Designing a minibinder against HybE

HybE from Plesiomonas shigelloides is a chaperone for [NiFe]-hydrogenase assembly. The site on it spans several strands, the loops beside them and flanking helices, and mixes hydrophobic, polar and charged side chains.

Target sequence: MFQELGKQSQAQLCRPEHRSVYDENLRWYESNPASIFEQAYRQVYEKSMQDIPFINRQIQIELIGVGRWQHFWRGMMLTPWSMNLLLIPACEAGCIHASKGSESQYPLPQGWFPFVASSVGVTGAFWQSSLFSDMRLFESHMAARATGEEVIRQLFPASEEGMDLQRRRLFLLGSAN

The starting binder has 74 residues and meets the site with two helices: ARKAVSILKKKLKKFLKLYERAKKEYRDFMSRFKDNNGDDGDGDDDFVEMLNQSFRNMYRFVNRFLELSEKREK

All structures and outcomes here come from computation, not experiment. Every mutation is in the binder, and each mutant is compared with the current lead, initially the starting design.

Suppose Lys11 to Met and Phe61 to Arg are introduced together. What happens to binding?

Prediction: Binding decreases. The mutant cannot be placed reliably on the target. Lys11 only grazes the surface, but Phe61 sits among the target's Leu85, Phe113, Leu131 and Leu155. Burying a charge there is the likelier problem, though the pair is not separated.

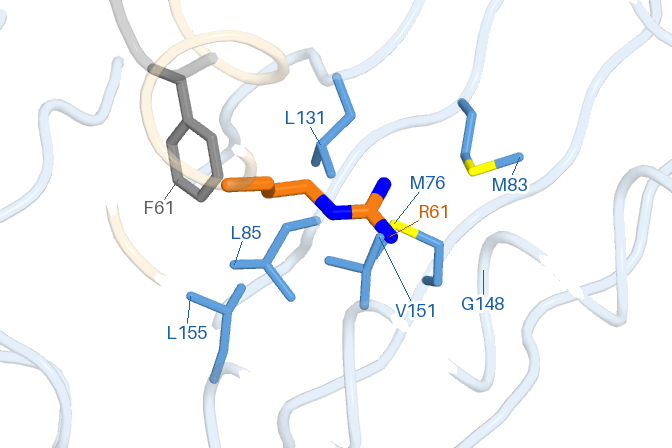
Phe61 to Arg, overlaid on the earlier pose near target Leu85, Leu131 and Leu155, with the old side chain gray, the new orange and target residues blue. In every panel, a dashed line is a polar contact in that particular model; only those that persist from model to model count as bonds in the text.

Is the Gln53 to Asn mutant the better binder?

Prediction: Yes, better. On the second helix, Gln53 hydrogen-bonds to target Glu103 and the Gly101 backbone. The shorter amide bonds to target Ser118 instead, and binder Glu49 gains a salt bridge with target Lys100, suggesting a better local fit. This becomes the current lead.

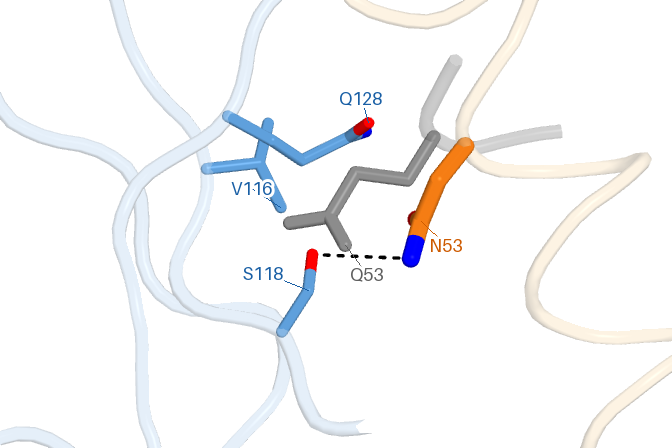
Gln53 to Asn near target Val116, Ser118 and Gln128, with the old binder overlaid on the new pose.

Which way does affinity move with Phe61 to Pro and Arg64 to Lys?

Prediction: Downward. Proline loses the ring's contacts with target Leu85, Leu131 and Leu155, and tends to disrupt helices. Lysine still touches target Phe113 but lacks arginine's hydrogen bond to the Trp112 backbone. Either loss could matter.

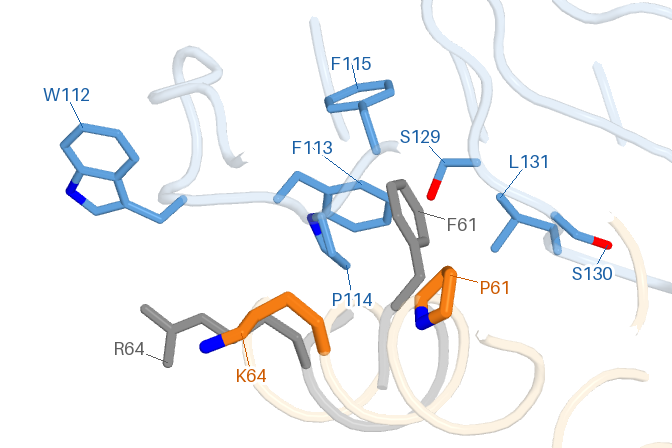
Phe61 to Pro and Arg64 to Lys beside target Trp112, Phe113 and Leu131.

What is the binding consequence of Arg56 to Asn?

Prediction: Reduced binding. In the current lead, Arg56 forms a salt bridge with target Glu103, bonds to the Gly101 backbone and rests on Val116. Asparagine makes no lasting contact, probably because it has neither the reach nor the charge.

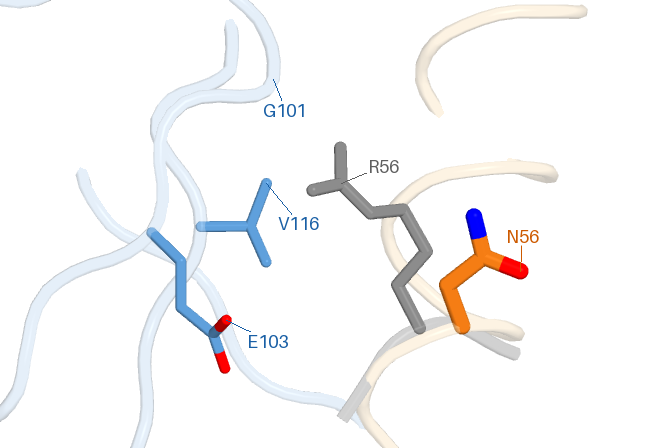
Arg56 to Asn near target Gly101, Glu103 and Val116.

What happens to binding with Leu12 to Tyr and Arg56 to Trp?

Prediction: Binding decreases sharply. No dependable pose emerges. Tyrosine may crowd the spot where Leu12, on the first helix, meets target Phe132, and tryptophan cannot replace the salt bridge to target Glu103. Their separate effects are unknown.

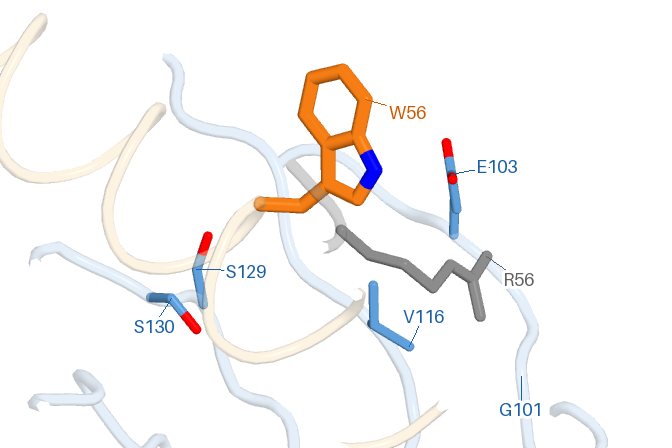
Arg56 to Trp, overlaid on the earlier pose near target Gly101, Glu103 and Val116.

Does Phe47 to Ala make a better binder?

Prediction: Yes, better. Early in the second helix, Phe47 lies against target Val44, Ser48 and Ile52; alanine touches Met49 instead. Binder Asp46 now reaches target Val44, and the binder's Gly43 backbone bonds to target Ser48. Removing bulk may let this end settle closer. The mutant becomes the current lead.

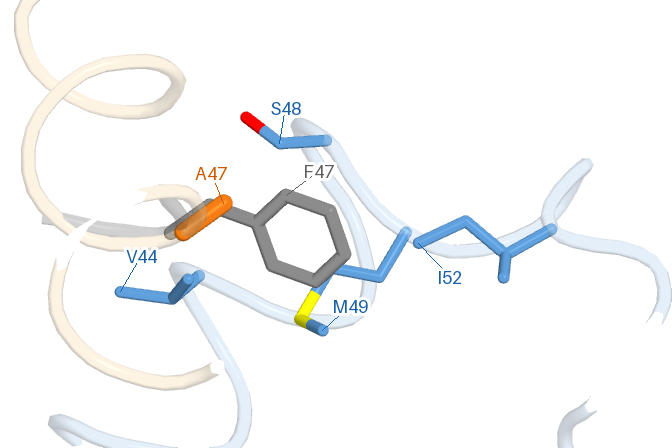
Phe47 to Ala among target Val44, Ser48, Met49 and Ile52.

Where does affinity go with Leu8 to Gln and Phe55 to Gln?

Prediction: Downward. Gln8 keeps leucine's contacts with target Glu150 and Val151 and adds a hydrogen bond to target Gln154, while Gln55 largely loses the ring's contact with target Ser133. The new bond may not repay the loss of nonpolar surface.

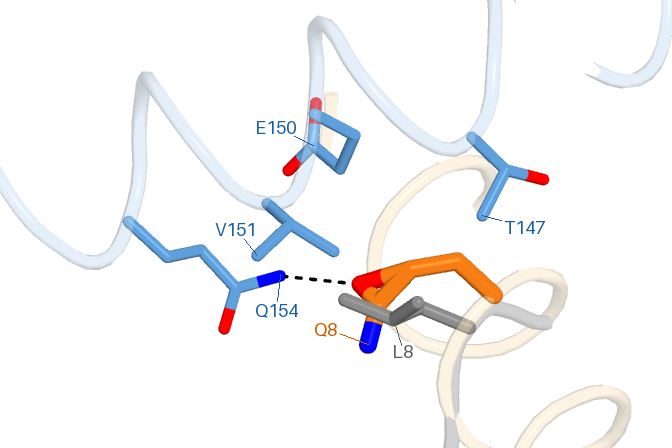
Leu8 to Gln beside target Thr147, Glu150, Val151 and Gln154.

How do Phe15 to Glu and Met50 to Leu affect binding?

Prediction: Enhanced binding. Glu15 retains the ring's contacts with target Phe132 and Leu137 and adds hydrogen bonds to the side chain and backbone of target Ser133. Leu50, like methionine, nestles against target Tyr41, Val44, Trp81 and Val120. The new bonds are a plausible cause, but neither mutation is tested alone. Both enter the current lead.

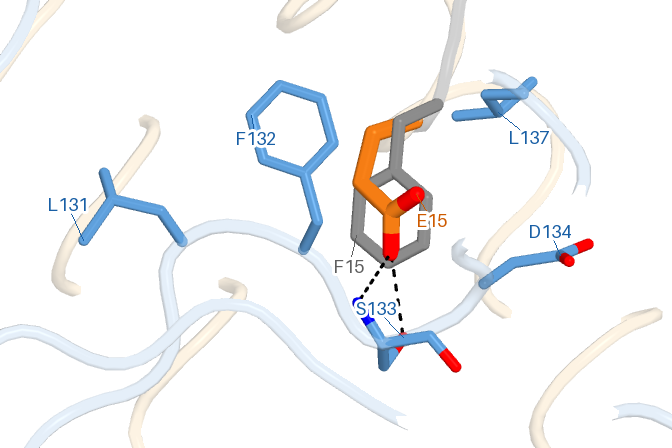
Phe15 to Glu beside target Phe132, Ser133, Asp134 and Leu137.

Take Arg56 to Leu with Arg64 to Ser. What happens to binding?

Prediction: Binding decreases sharply. The new residues still touch target Val116 and Phe113, respectively, but the salt bridge to target Glu103 and the bonds to its Gly101 and Trp112 backbones vanish. Packing alone seems a poor substitute for these polar links.

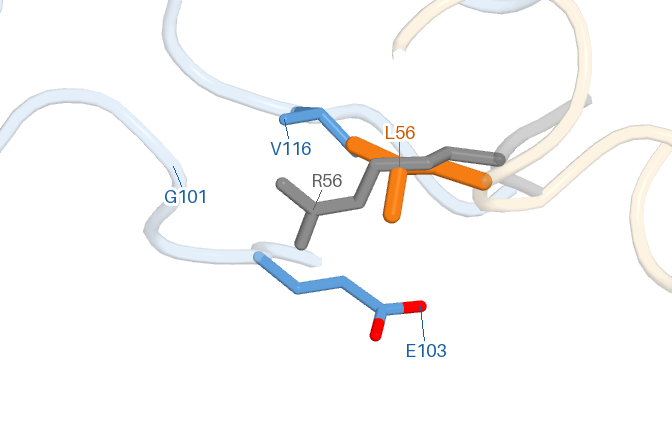
Arg56 to Leu near target Gly101, Glu103 and Val116.

Is Met58 to Asn an improvement?

Prediction: No, binding is comparable. Midway along the second helix, Met58 lies on target Ser130 and Leu131. Asparagine hydrogen-bonds to their backbones and the serine hydroxyl, apparently an even trade. The current lead keeps methionine.

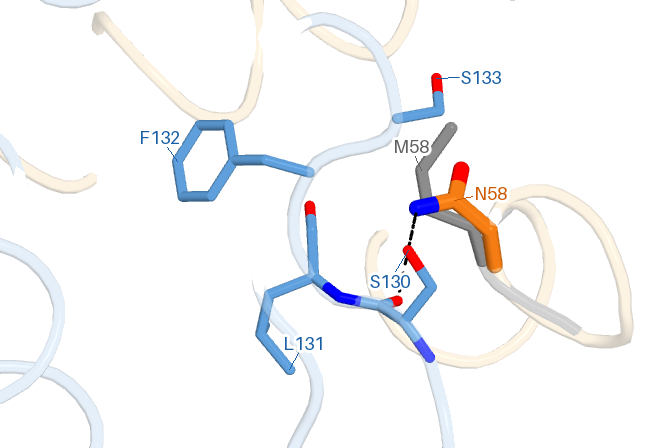
Met58 to Asn beside target Ser130, Leu131 and Phe132.

Which direction does affinity take with Val5 to Leu and Asn57 to Thr?

Prediction: Upward. Leu5 rests on target Gln154, which valine only brushes. Thr57 keeps asparagine's contact with target Pro114 and adds a hydrogen bond to target Ser129. Extra reach and a well-placed hydroxyl may each help, and both pass into the current lead.

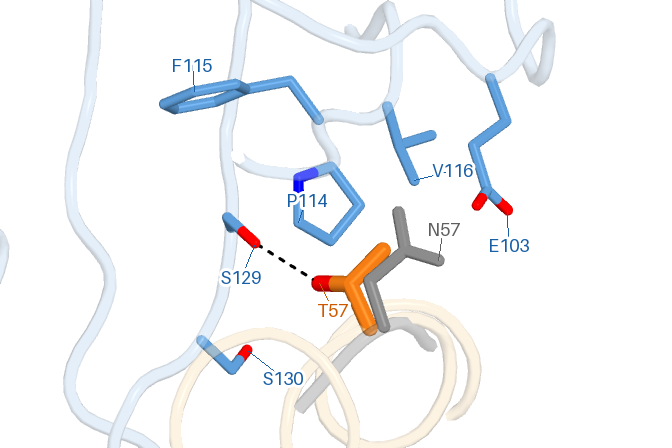
Asn57 to Thr near target Pro114, Val116 and Ser129.

What does Leu50 to Trp mean for binding?

Prediction: Reduced binding. Tryptophan stays on target Trp81, touches Ser82 and bonds to Gln128, but gives up leucine's contacts with target Tyr41 and Val44. The ring is probably too large for the space leucine fills.

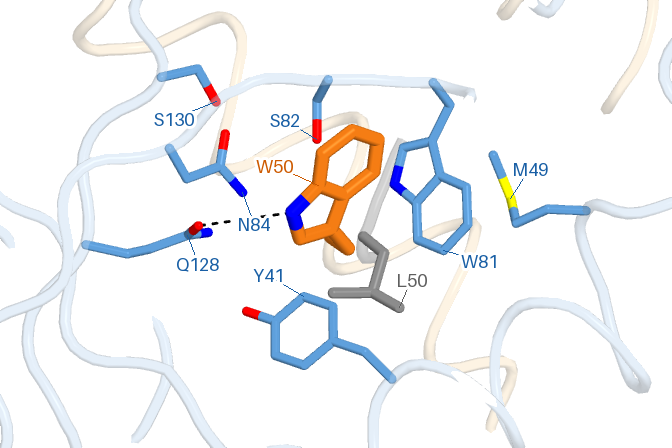
Leu50 to Trp among target Tyr41, Trp81, Ser82 and Gln128.

Suppose Phe61 to Ser is introduced. What happens to binding?

Prediction: Binding decreases. Serine touches target Phe113 and bonds to Ser129, but no longer reaches Leu85, Phe115, Leu131 or Leu155. This single mutation suggests that the hollow needs a large hydrophobic occupant, consistent with the arginine and proline mutants.

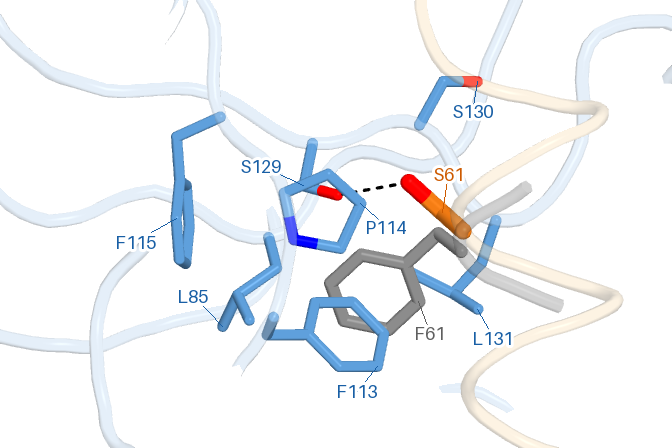
Phe61 to Ser among target Leu85, Phe113, Ser129 and Leu131.

Is the mutant with Ser54 to Gln and Met58 to Asn the better binder?

Prediction: No, comparable. Gln54 leans on target Ser133, without the backbone hydrogen bonds that Ser54 makes to target Ser130 and Ser133. Asn58 again exchanges packing for bonds to the target's Ser130 and Leu131 backbones. The trades appear to balance, and neither is kept.

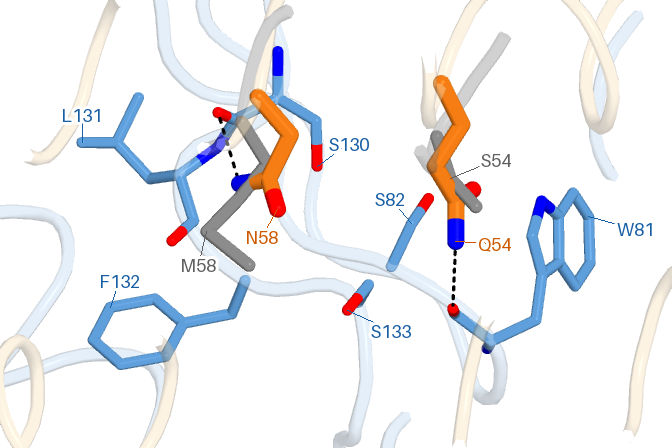
Ser54 to Gln and Met58 to Asn near target Ser130, Leu131 and Ser133.

Which way does Asp44 to His move affinity?

Prediction: Nowhere; it stays about level. Asp44 only skims target Ser48, at the edge of the interface. His44 bonds to that serine through its backbone, so the side chain probably matters little. Aspartate stays.

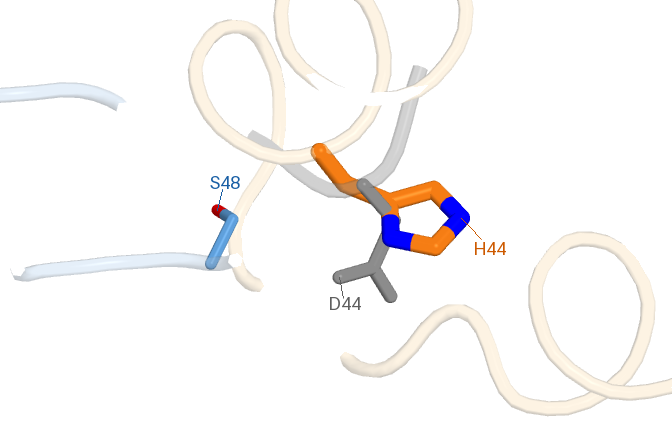
Asp44 to His beside target Ser48.

What is the binding consequence of Lys14 to Asp and Tyr26 to Phe?

Prediction: Essentially unaltered binding. On the first helix, the shorter Asp14 loses most of lysine's contact with target Leu137, while Phe26 rests on target Phe54 just as tyrosine does. The lysine contact and the hydroxyl both seem dispensable. The current lead is unchanged.

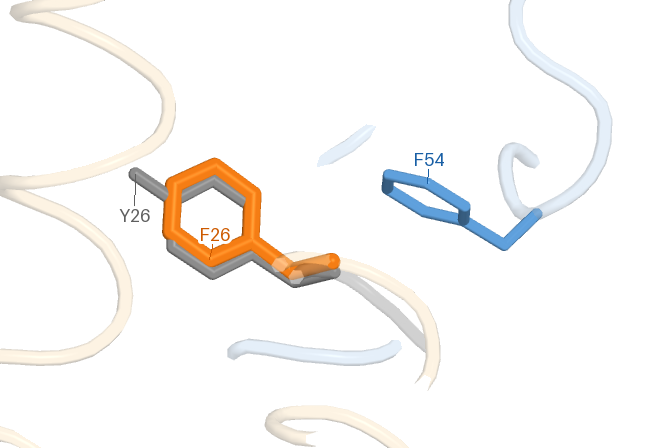
Tyr26 to Phe beside target Phe54.

What happens to binding with Phe65 to Met?

Prediction: Binding decreases. Late in the second helix, Phe65 lies against target Gln154 and Leu155. Methionine keeps Leu155 but swaps Gln154 for Phe113. A flexible chain may cover this surface less well than a rigid ring.

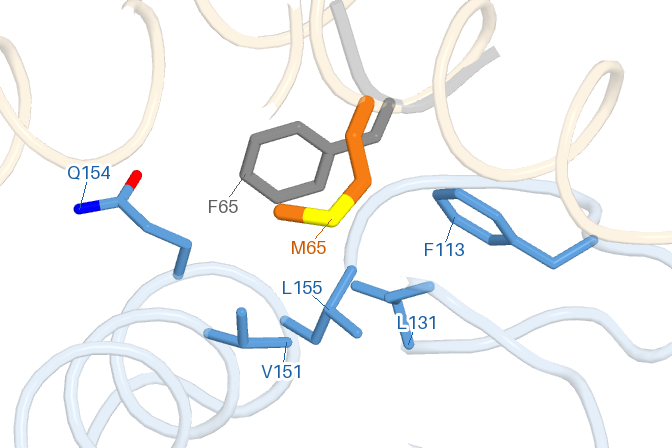
Phe65 to Met among target Phe113, Gln154 and Leu155.

The best design carries Val5 to Leu, Phe15 to Glu, Phe47 to Ala, Met50 to Leu, Gln53 to Asn and Asn57 to Thr. It has a confidently modelled interface and is predicted to bind far better than the start.

Final sequence: ARKALSILKKKLKKELKLYERAKKEYRDFMSRFKDNNGDDGDGDDDAVELLNNSFRTMYRFVNRFLELSEKREK

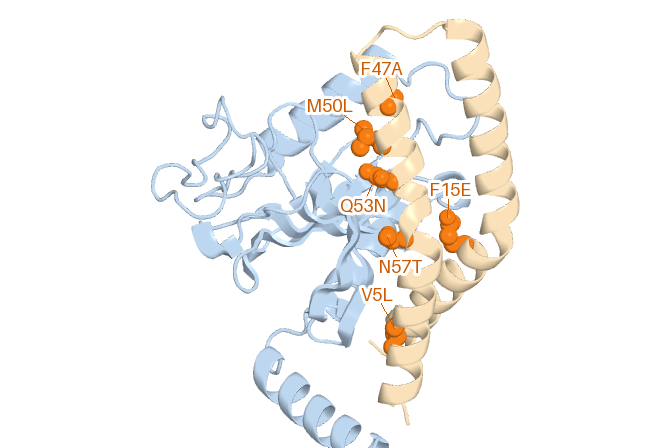
The final complex, with the target pale blue, the binder pale orange and side chains that differ from the start as orange spheres.

For this target, the predictions favor aromatic rings at binder positions 61 and 65, over the hydrophobic patch around target Phe113, Leu131 and Leu155. They favor arginine at binder position 56, facing target Glu103, and probably at 64, by the target's Trp112 backbone. Alanine suits binder position 47, a medium hydrophobic side chain suits 50, and asparagine at 53 pairs with target Ser118. Leu5, Glu15 and Thr57 in the binder are supported only as members of pairs, while its positions 14, 26, 44, 54 and 58 tolerate the changes tried.

The predictions argue against small or charged residues at binder position 61, removing the charge at 56, and bulky rings at 47 or 50. A new hydrogen bond is no guarantee of improvement when it costs hydrophobic packing.